# Changing a nanobody against a fungal A/B barrel protein

The target is the stress-response A/B barrel domain-containing protein of Pleurotus ostreatus.

Target sequence: MTYIHFALSKFKPEVDAAAKDAIFQKAGELVKQLDVPGLIRVHAGPPADPTYAGGYEFALTAEFEDIRGFQAYLPHPAHIKLLKLTKGLTIPSSLISYQIDTSKKVAAKL

Starting nanobody, numbered sequentially rather than by an antibody scheme: DVQLQESGGGLVQAGGSLRLSCAASGSVDDLYVMGWWRQAPGKEREFVARIWIRIYAQLADSVKGRFTISIDSAENTLALQMNRLKPEDTAVYYCFAESDDDYWGQGTQVTVSS

A model of the two together, with the target as the first chain:
Amino acid sequence: MTYIHFALSKFKPEVDAAAKDAIFQKAGELVKQLDVPGLIRVHAGPPADPTYAGGYEFALTAEFEDIRGFQAYLPHPAHIKLLKLTKGLTIPSSLISYQIDTSKKVAAKL
Amino acid sequence: DVQLQESGGGLVQAGGSLRLSCAASGSVDDLYVMGWWRQAPGKEREFVARIWIRIYAQLADSVKGRFTISIDSAENTLALQMNRLKPEDTAVYYCFAESDDDYWGQGTQVTVSS
């Protein structure tokens, strides 16, 4: 049973390719600094294929053993640096923050 | 440089509701957390609720299911909806915001009578 976090953003139009490459390099360094208890895996980067990415150019995913890992991730210094790295370079209203808790059953009554 | 201005405190009967507000002004674009802490007489300040802006909301276990935190990003206004209030919720409630620095409001009194 795991808790999976997704964060997706669009860059502002004035952010050029060199700036994006620098952001991706720094994001890769920062995710390696996440020594959060219960972190299983983390990745950040651009879409492998932008065709259906909806204009989104930055994604982070992080998988934790449970929600407590995610809650510890939020104040972690490397996460704060990731927020600052993208601040002012992404469109704030574009941010998707989405979590899947695989321990919870999807209830549908038809 | 952030200024926080709280409102909405007061006296309410047990089982009643209050809505606290906190207006943030100044360098608000640098904030990544806003929230609420409270301090009852003779106790240390304790966590109530916070929002990681546009990411996730957390509540203390003692208020889960009774309190709701929300933010109006267009107005930079944080709200705490407090339902099914108990005498134990009596405290001064402080708005809190975080960037590289911590910012606190002046506090607003909430008093819950039996």

All structures and binding effects described here are computed predictions, not measurements.

## 1. Y32W, W52L, Q58W

If the binder acquires Y32W, W52L and Q58W, the complex is predicted to be far less stable. In the starting design, Y32 of CDR1 rests against target I80. In CDR2, W52 covers target L74, P75 and I80, while Q58 only brushes target Q71.

The variant cannot be placed reliably on the target. Leucine may cover this hydrophobic patch too sparsely, or the new tryptophans may crowd the interface. The starting design remains the template, the best design so far and the one that receives the next changes.

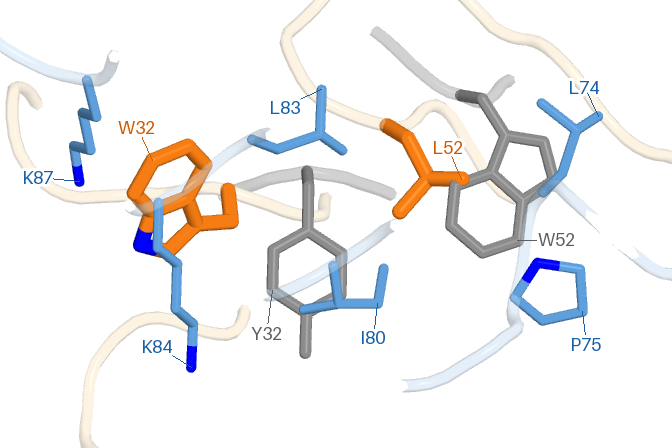
Y32W and W52L near target L74, P75 and I80, with old side chains in gray, new ones in orange and target residues in blue. The close-ups each come from a single predicted structure, whose polar contacts are dashed; some don't hold up in repeat predictions, and the text doesn't count them.

## 2. R54Q, Y56H

With R54Q and Y56H in CDR2, the nanobody is modelled as a much weaker binder. The template's R54 lies along target P92 and S93 and hydrogen-bonds to their backbone, while its Y56 sits against target F70 and L74.

No dependable binding mode emerges. Glutamine lacks arginine's reach and charge, and histidine is smaller and more polar than tyrosine, so either change could be responsible.

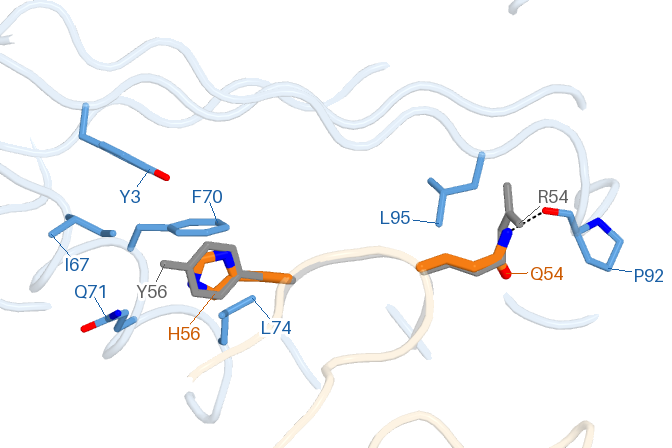
Y56H and R54Q, with target F70, L74, P92 and L95.

## 3. I55N, Y56T

The I55N, Y56T variant is one to drop, with far worse predicted binding. In CDR2, I55 touches target L83 and makes a backbone hydrogen bond to S97 on a target strand.

Asparagine would bring a polar amide up to that leucine, and threonine removes the ring that meets target F70 and L74. Lost hydrophobic contact is a plausible cause, although the variant's placement is too uncertain to show it.

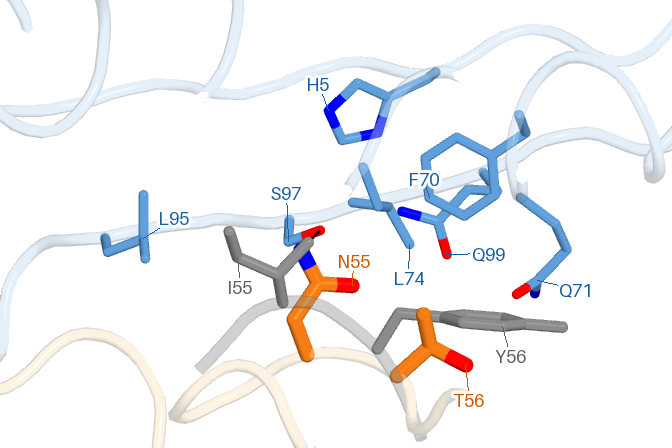
I55N and Y56T, with target F70, L74, L95 and S97.

## 4. W52Y, I55T

Next to the template, the W52Y, I55T variant is predicted to bind much worse. Tyrosine offers target L74, P75 and I80 a smaller ring than tryptophan does. Threonine keeps isoleucine's branching but presents less hydrocarbon to target L83. Together they may thin the nonpolar interface too much, though there is no trustworthy complex to inspect.

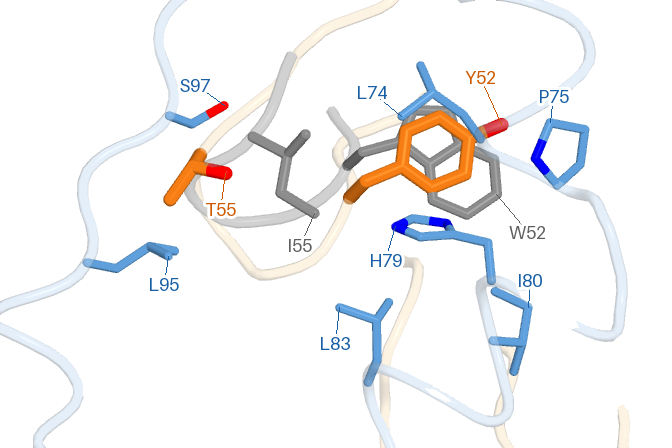
I55T and W52Y beside target L74, P75, I80 and L83.

## 5. V28I, V33I, W52F

The combination V28I, V33I and W52F seems to hurt predicted binding badly. Neither CDR1 valine has a steady target contact, so W52 is the only contact residue changed.

The variant finds no convincing position. Phenylalanine may cover target L74, P75 and I80 less fully, but the larger isoleucines could also disturb the binder's own loop packing.

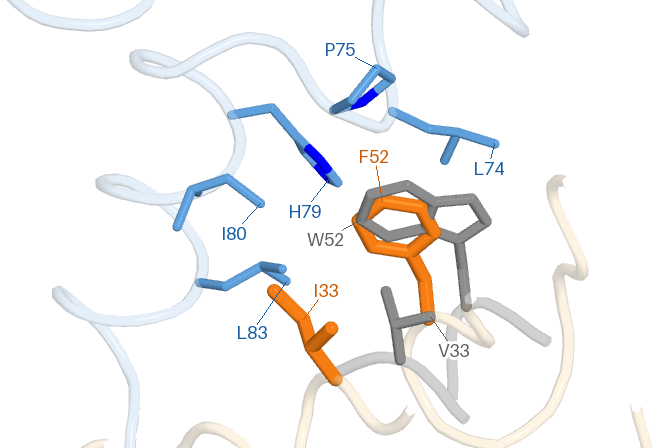
W52F and V33I, with target L74, P75, H79 and I80.

## 6. L31T, Y56R, D100V

If L31T, Y56R and D100V are tested together, they are expected to come out far behind the template. There, L31 of CDR1 only grazes target K87, while D100 of CDR3 forms a salt bridge with target K84.

Valine cannot make that bridge, and arginine at binder position 56 would bring a charge up to hydrophobic target F70 and L74. Both look costly, but the new contacts cannot be assigned with confidence.

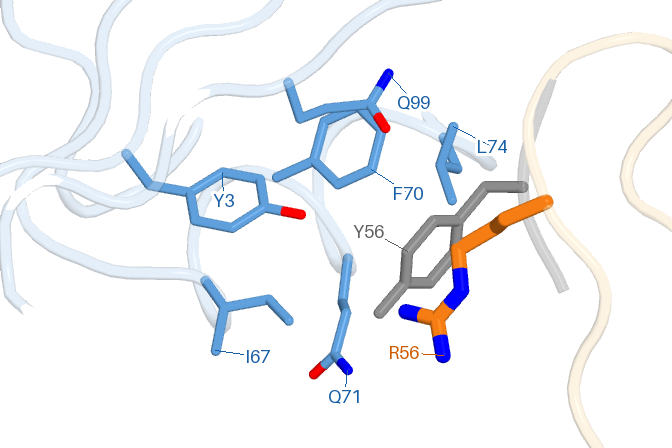
Y56R among target Y3, I67, F70 and L74.

## 7. Y32F, I53V

Assuming the binder acquires Y32F and I53V, the complex is predicted to be more stable. Where Y32 meets only target I80, F32 lies against target I80, L83, K84 and K87. Losing the hydroxyl probably lets the ring settle among these aliphatic side chains, since lysines also offer long hydrocarbon stems.

Position 53 in CDR2 has no steady contact before or after, though an indirect contribution is possible. Both changes enter the template.

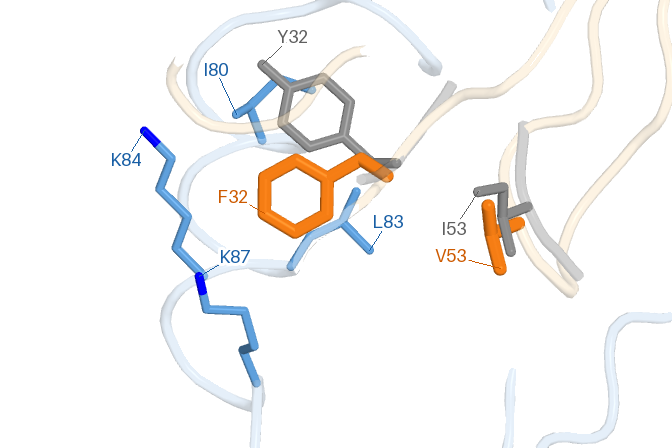
Y32F and I53V, with target I80, L83, K84 and K87.

## 8. W52F, D101G

As a variant of the new template, W52F with D101G is a much weaker binder in the prediction. F52 still reaches target L74, P75 and I80, and position 101 in CDR3 has no steady contact either way.

The binder shifts, however. Its Y56 gains a hydrogen bond to target S97, and its Q58 one to the backbone of target Q71. It loses R54's packing on target P92, I55's backbone bond to target S97 and D100's salt bridge to target K84. Either the smaller ring or glycine's flexibility could drive this poor trade.

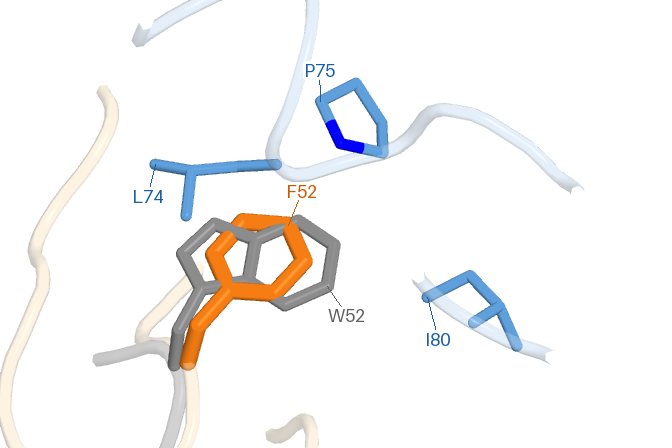
W52F beside target L74, P75 and I80.

## 9. D30G, D100N

The D30G, D100N variant is discarded, as its computed binding is far worse. In the template, D30 of CDR1 lies against target K87 and forms a salt bridge with it, while D100 pairs with target K84. The changes remove both negative charges, and no reliable complex results. Lost attraction to the lysines is a reasonable inference, though glycine may also loosen CDR1.

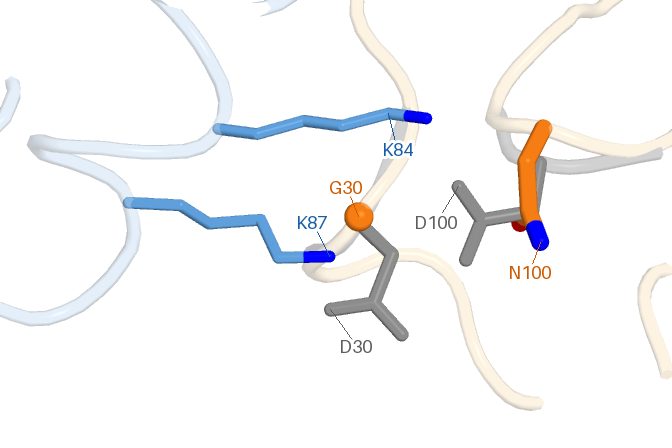
D100N and D30G near target K84 and K87, with the variant laid onto the earlier design's pose.

## 10. W52F, E98F, S99D

Compared with the template, the W52F, E98F, S99D variant is predicted to bind better. F52 keeps target L74 and P75 but gives up I80. In CDR3, F98 now covers that isoleucine, where E98 had no steady contact, and D99 just reaches target K87.

Binder D29 gains contact with target P92, and binder D100 adds packing against target K84. Binder D30 exchanges its salt bridge to target K87 for a backbone hydrogen bond.

Since W52F also appears in two losing variants, the new ring at 98 may be compensating for the smaller one at 52, though no variant isolates this. All three changes join the template.

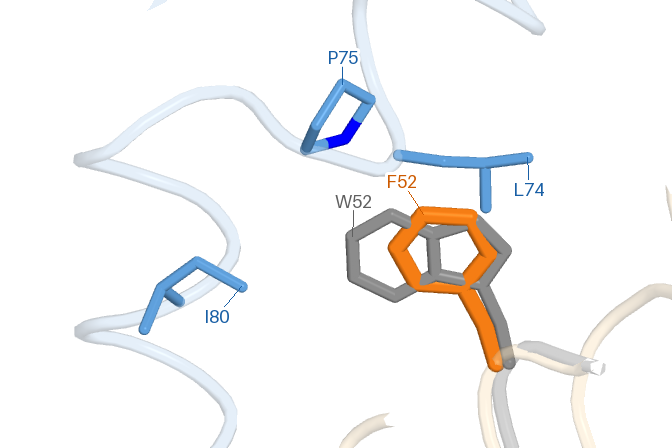
W52F, with target L74, P75 and I80.

## 11. R54N, Y56E, Q58L

The CDR2 changes R54N, Y56E and Q58L appear very damaging to modelled binding. Asparagine is probably too short to replace R54's hydrogen bond to the backbone of target P92, and glutamate would put a charge beside target F70 and L74. Binder Q58 has only a glancing contact with target Q71 to lose. The variant has no well-defined placement to confirm this reading.

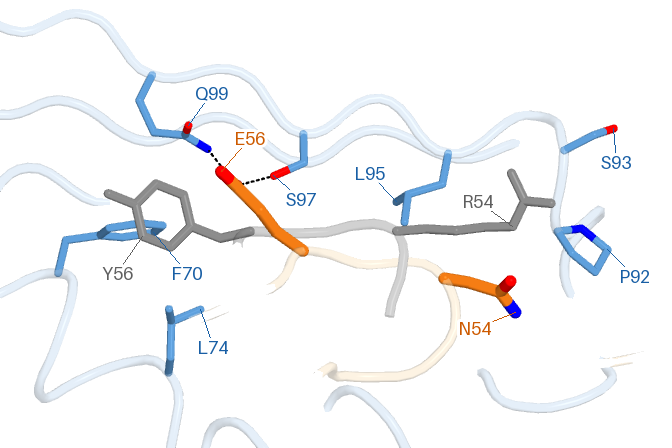
Y56E and R54N, with target F70, L74, P92 and S93.

## 12. D29Y, R54V, F98M

Put to the test, D29Y, R54V and F98M are expected to finish far behind the template. Y29 only skims target P92. V54 touches target L95 but abandons arginine's contacts with target P92 and S93, a likely cost. M98 keeps the contact with target I80.

Elsewhere, binder D30, F32 and D100 lose a hydrogen bond or packing with target K87, I80 and K84, respectively. A new salt bridge from D99 to target K87 and a hydrogen bond from Q58 to target Q71 do not make up the difference.

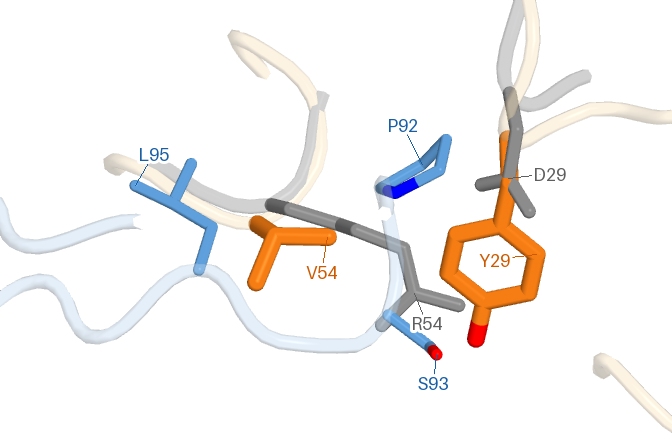
R54V and D29Y near target P92, S93 and L95.

## 13. F32Y, V53I, A57P

Should the binder take on F32Y, V53I and A57P, the computed complex becomes far less stable. Y32 hydrogen-bonds to the backbone of target L83 but leaves target I80. I53 presses more firmly on target L95, and P57, like the alanine before it, makes no steady contact.

The binder shifts, and despite some new contacts, D29 and R54 lose their packing around target P92. The result fits a preference for phenylalanine at 32, but proline could also distort CDR2.

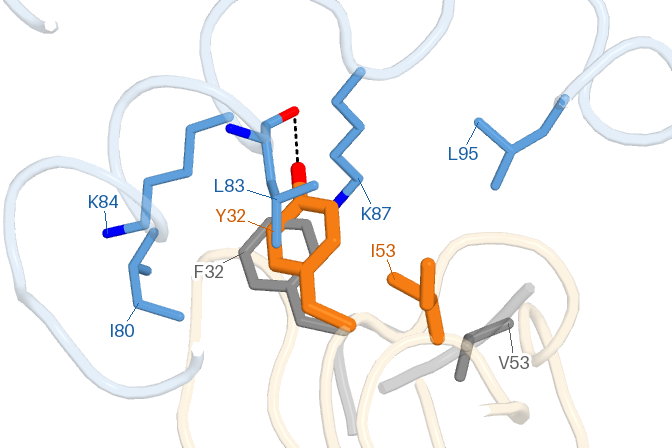
F32Y and V53I, with target I80, L83, K84, K87 and L95.

## 14. D29F, F52S

Carrying D29F and F52S, the nanobody is predicted to be a far weaker binder. Serine removes the ring that covers target L74 and P75, while phenylalanine adds bulk where D29 meets target P92. Uncovering the hydrophobic patch seems a likely cost, but without a credible bound structure the blame stays shared.

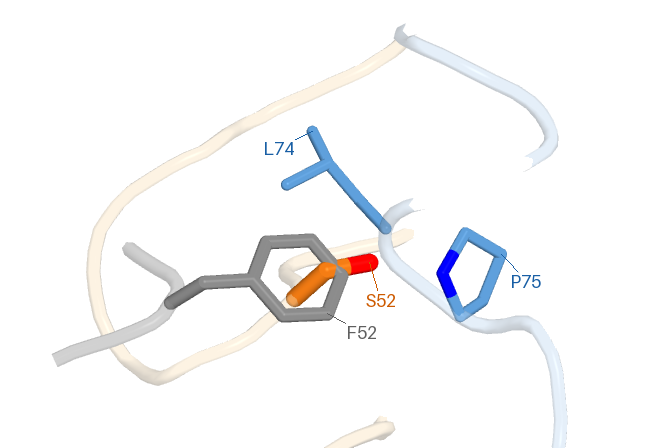
F52S beside target L74 and P75.

## 15. D30E, D100N

The D30E, D100N variant is set aside, with much poorer predicted binding. The longer E30 loses the backbone hydrogen bond to target K87 and only brushes target K12, K87, G88 and P92. N100 still lies against target K84, but a hydrogen bond replaces the salt bridge.

Binder F32 also loses target I80, while binder D99 gains a salt bridge to target K87. Even these conservative changes appear costly, perhaps through length at 30, charge at 100, or both.

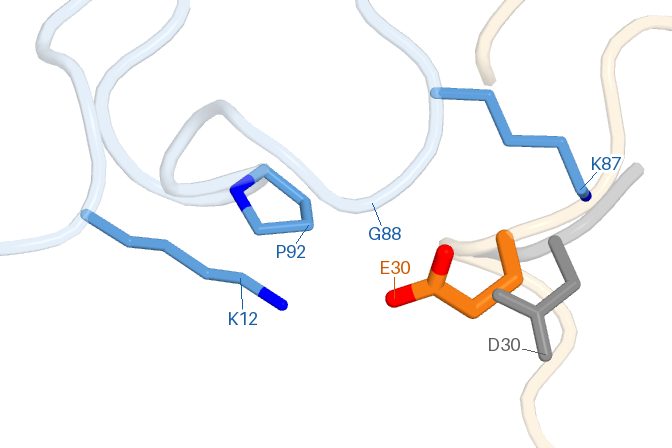
D30E among target K12, K87, G88 and P92.

## 16. D29N, Y56F

Beside the template, the D29N, Y56F variant binds far worse in the model. Asparagine neutralizes the residue next to target P92, and phenylalanine removes only the hydroxyl from the ring facing target F70 and L74. The variant cannot be positioned reliably, and the template's contacts do not explain so large a loss.

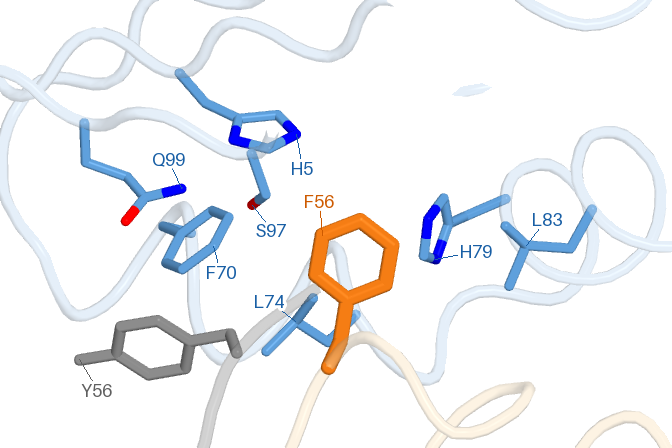
Y56F, with target H5, F70, L74, S97 and Q99.

## 17. D29S, R54F

D29S with R54F seems to harm computed binding severely. Both original residues touch target P92, and R54 also lies along target S93. A phenylalanine side chain cannot donate arginine's hydrogen bond to the target backbone. That may be why no clear binding mode appears, although serine's smaller size and lack of charge could contribute.

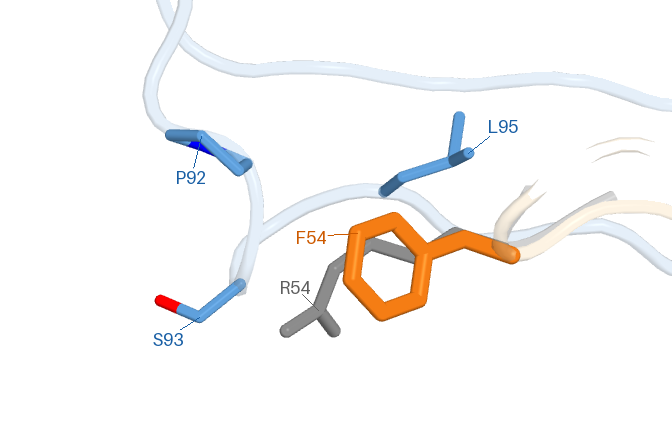
R54F near target P92, S93 and L95.

## 18. A57P, Q58E, F98Q

If tested, A57P, Q58E and F98Q are predicted to trail the template by a wide margin. Glutamine replaces the ring on target I80 with a polar group, proline constrains CDR2 next to Y56, and glutamate adds a charge near target Q71. Any of these might matter, and the variant's placement is too doubtful to separate them.

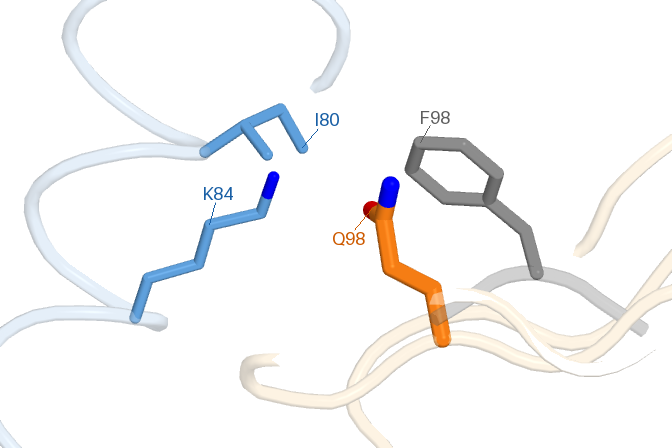
F98Q beside target I80 and K84.

## The best design and what this target wants

Variant 10 is the best design, carrying Y32F, W52F, I53V, E98F and S99D. It is predicted to bind far better than the starting nanobody, and its interface is modelled with confidence.

Final sequence: DVQLQESGGGLVQAGGSLRLSCAASGSVDDLFVMGWWRQAPGKEREFVARIFVRIYAQLADSVKGRFTISIDSAENTLALQMNRLKPEDTAVYYCFAFDDDDYWGQGTQVTVSS

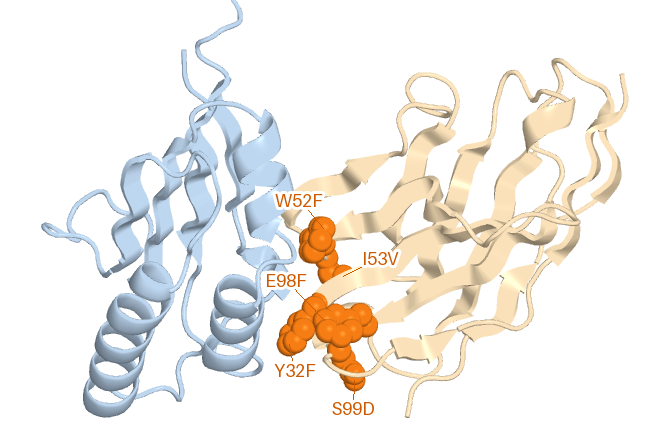
The whole final complex, with the target in pale blue, the binder in pale orange and side chains that differ from the start as orange spheres.

The predictions favor aromatic rings over the hydrophobic surface of the target's helices. Binder F32 meets target I80, L83, K84 and K87, binder F52 covers target L74 and P75, and binder Y56 lies on target F70 and L74. Phenylalanine at 52 is favored only in company with D99 and F98, the latter taking over its contact with target I80.

Around these rings, the predictions favor specific polar partners: a long hydrogen-bond donor, R54, for the backbone of target P92, and an acid, D100, for target K84. They also retain the short aspartates D29 and D30 near target P92 and K87, and a hydrophobic I55, whose backbone bonds to target S97.

Because every variant combines changes, advice on single positions remains an inference. The predictions disfavor small side chains at binder position 52, polar ones at 55 or 98, neutralizing D100, and every replacement tried for D29, D30, R54 or Y56. They also disfavor new hydrogen bonds or salt bridges that come at the expense of several established contacts.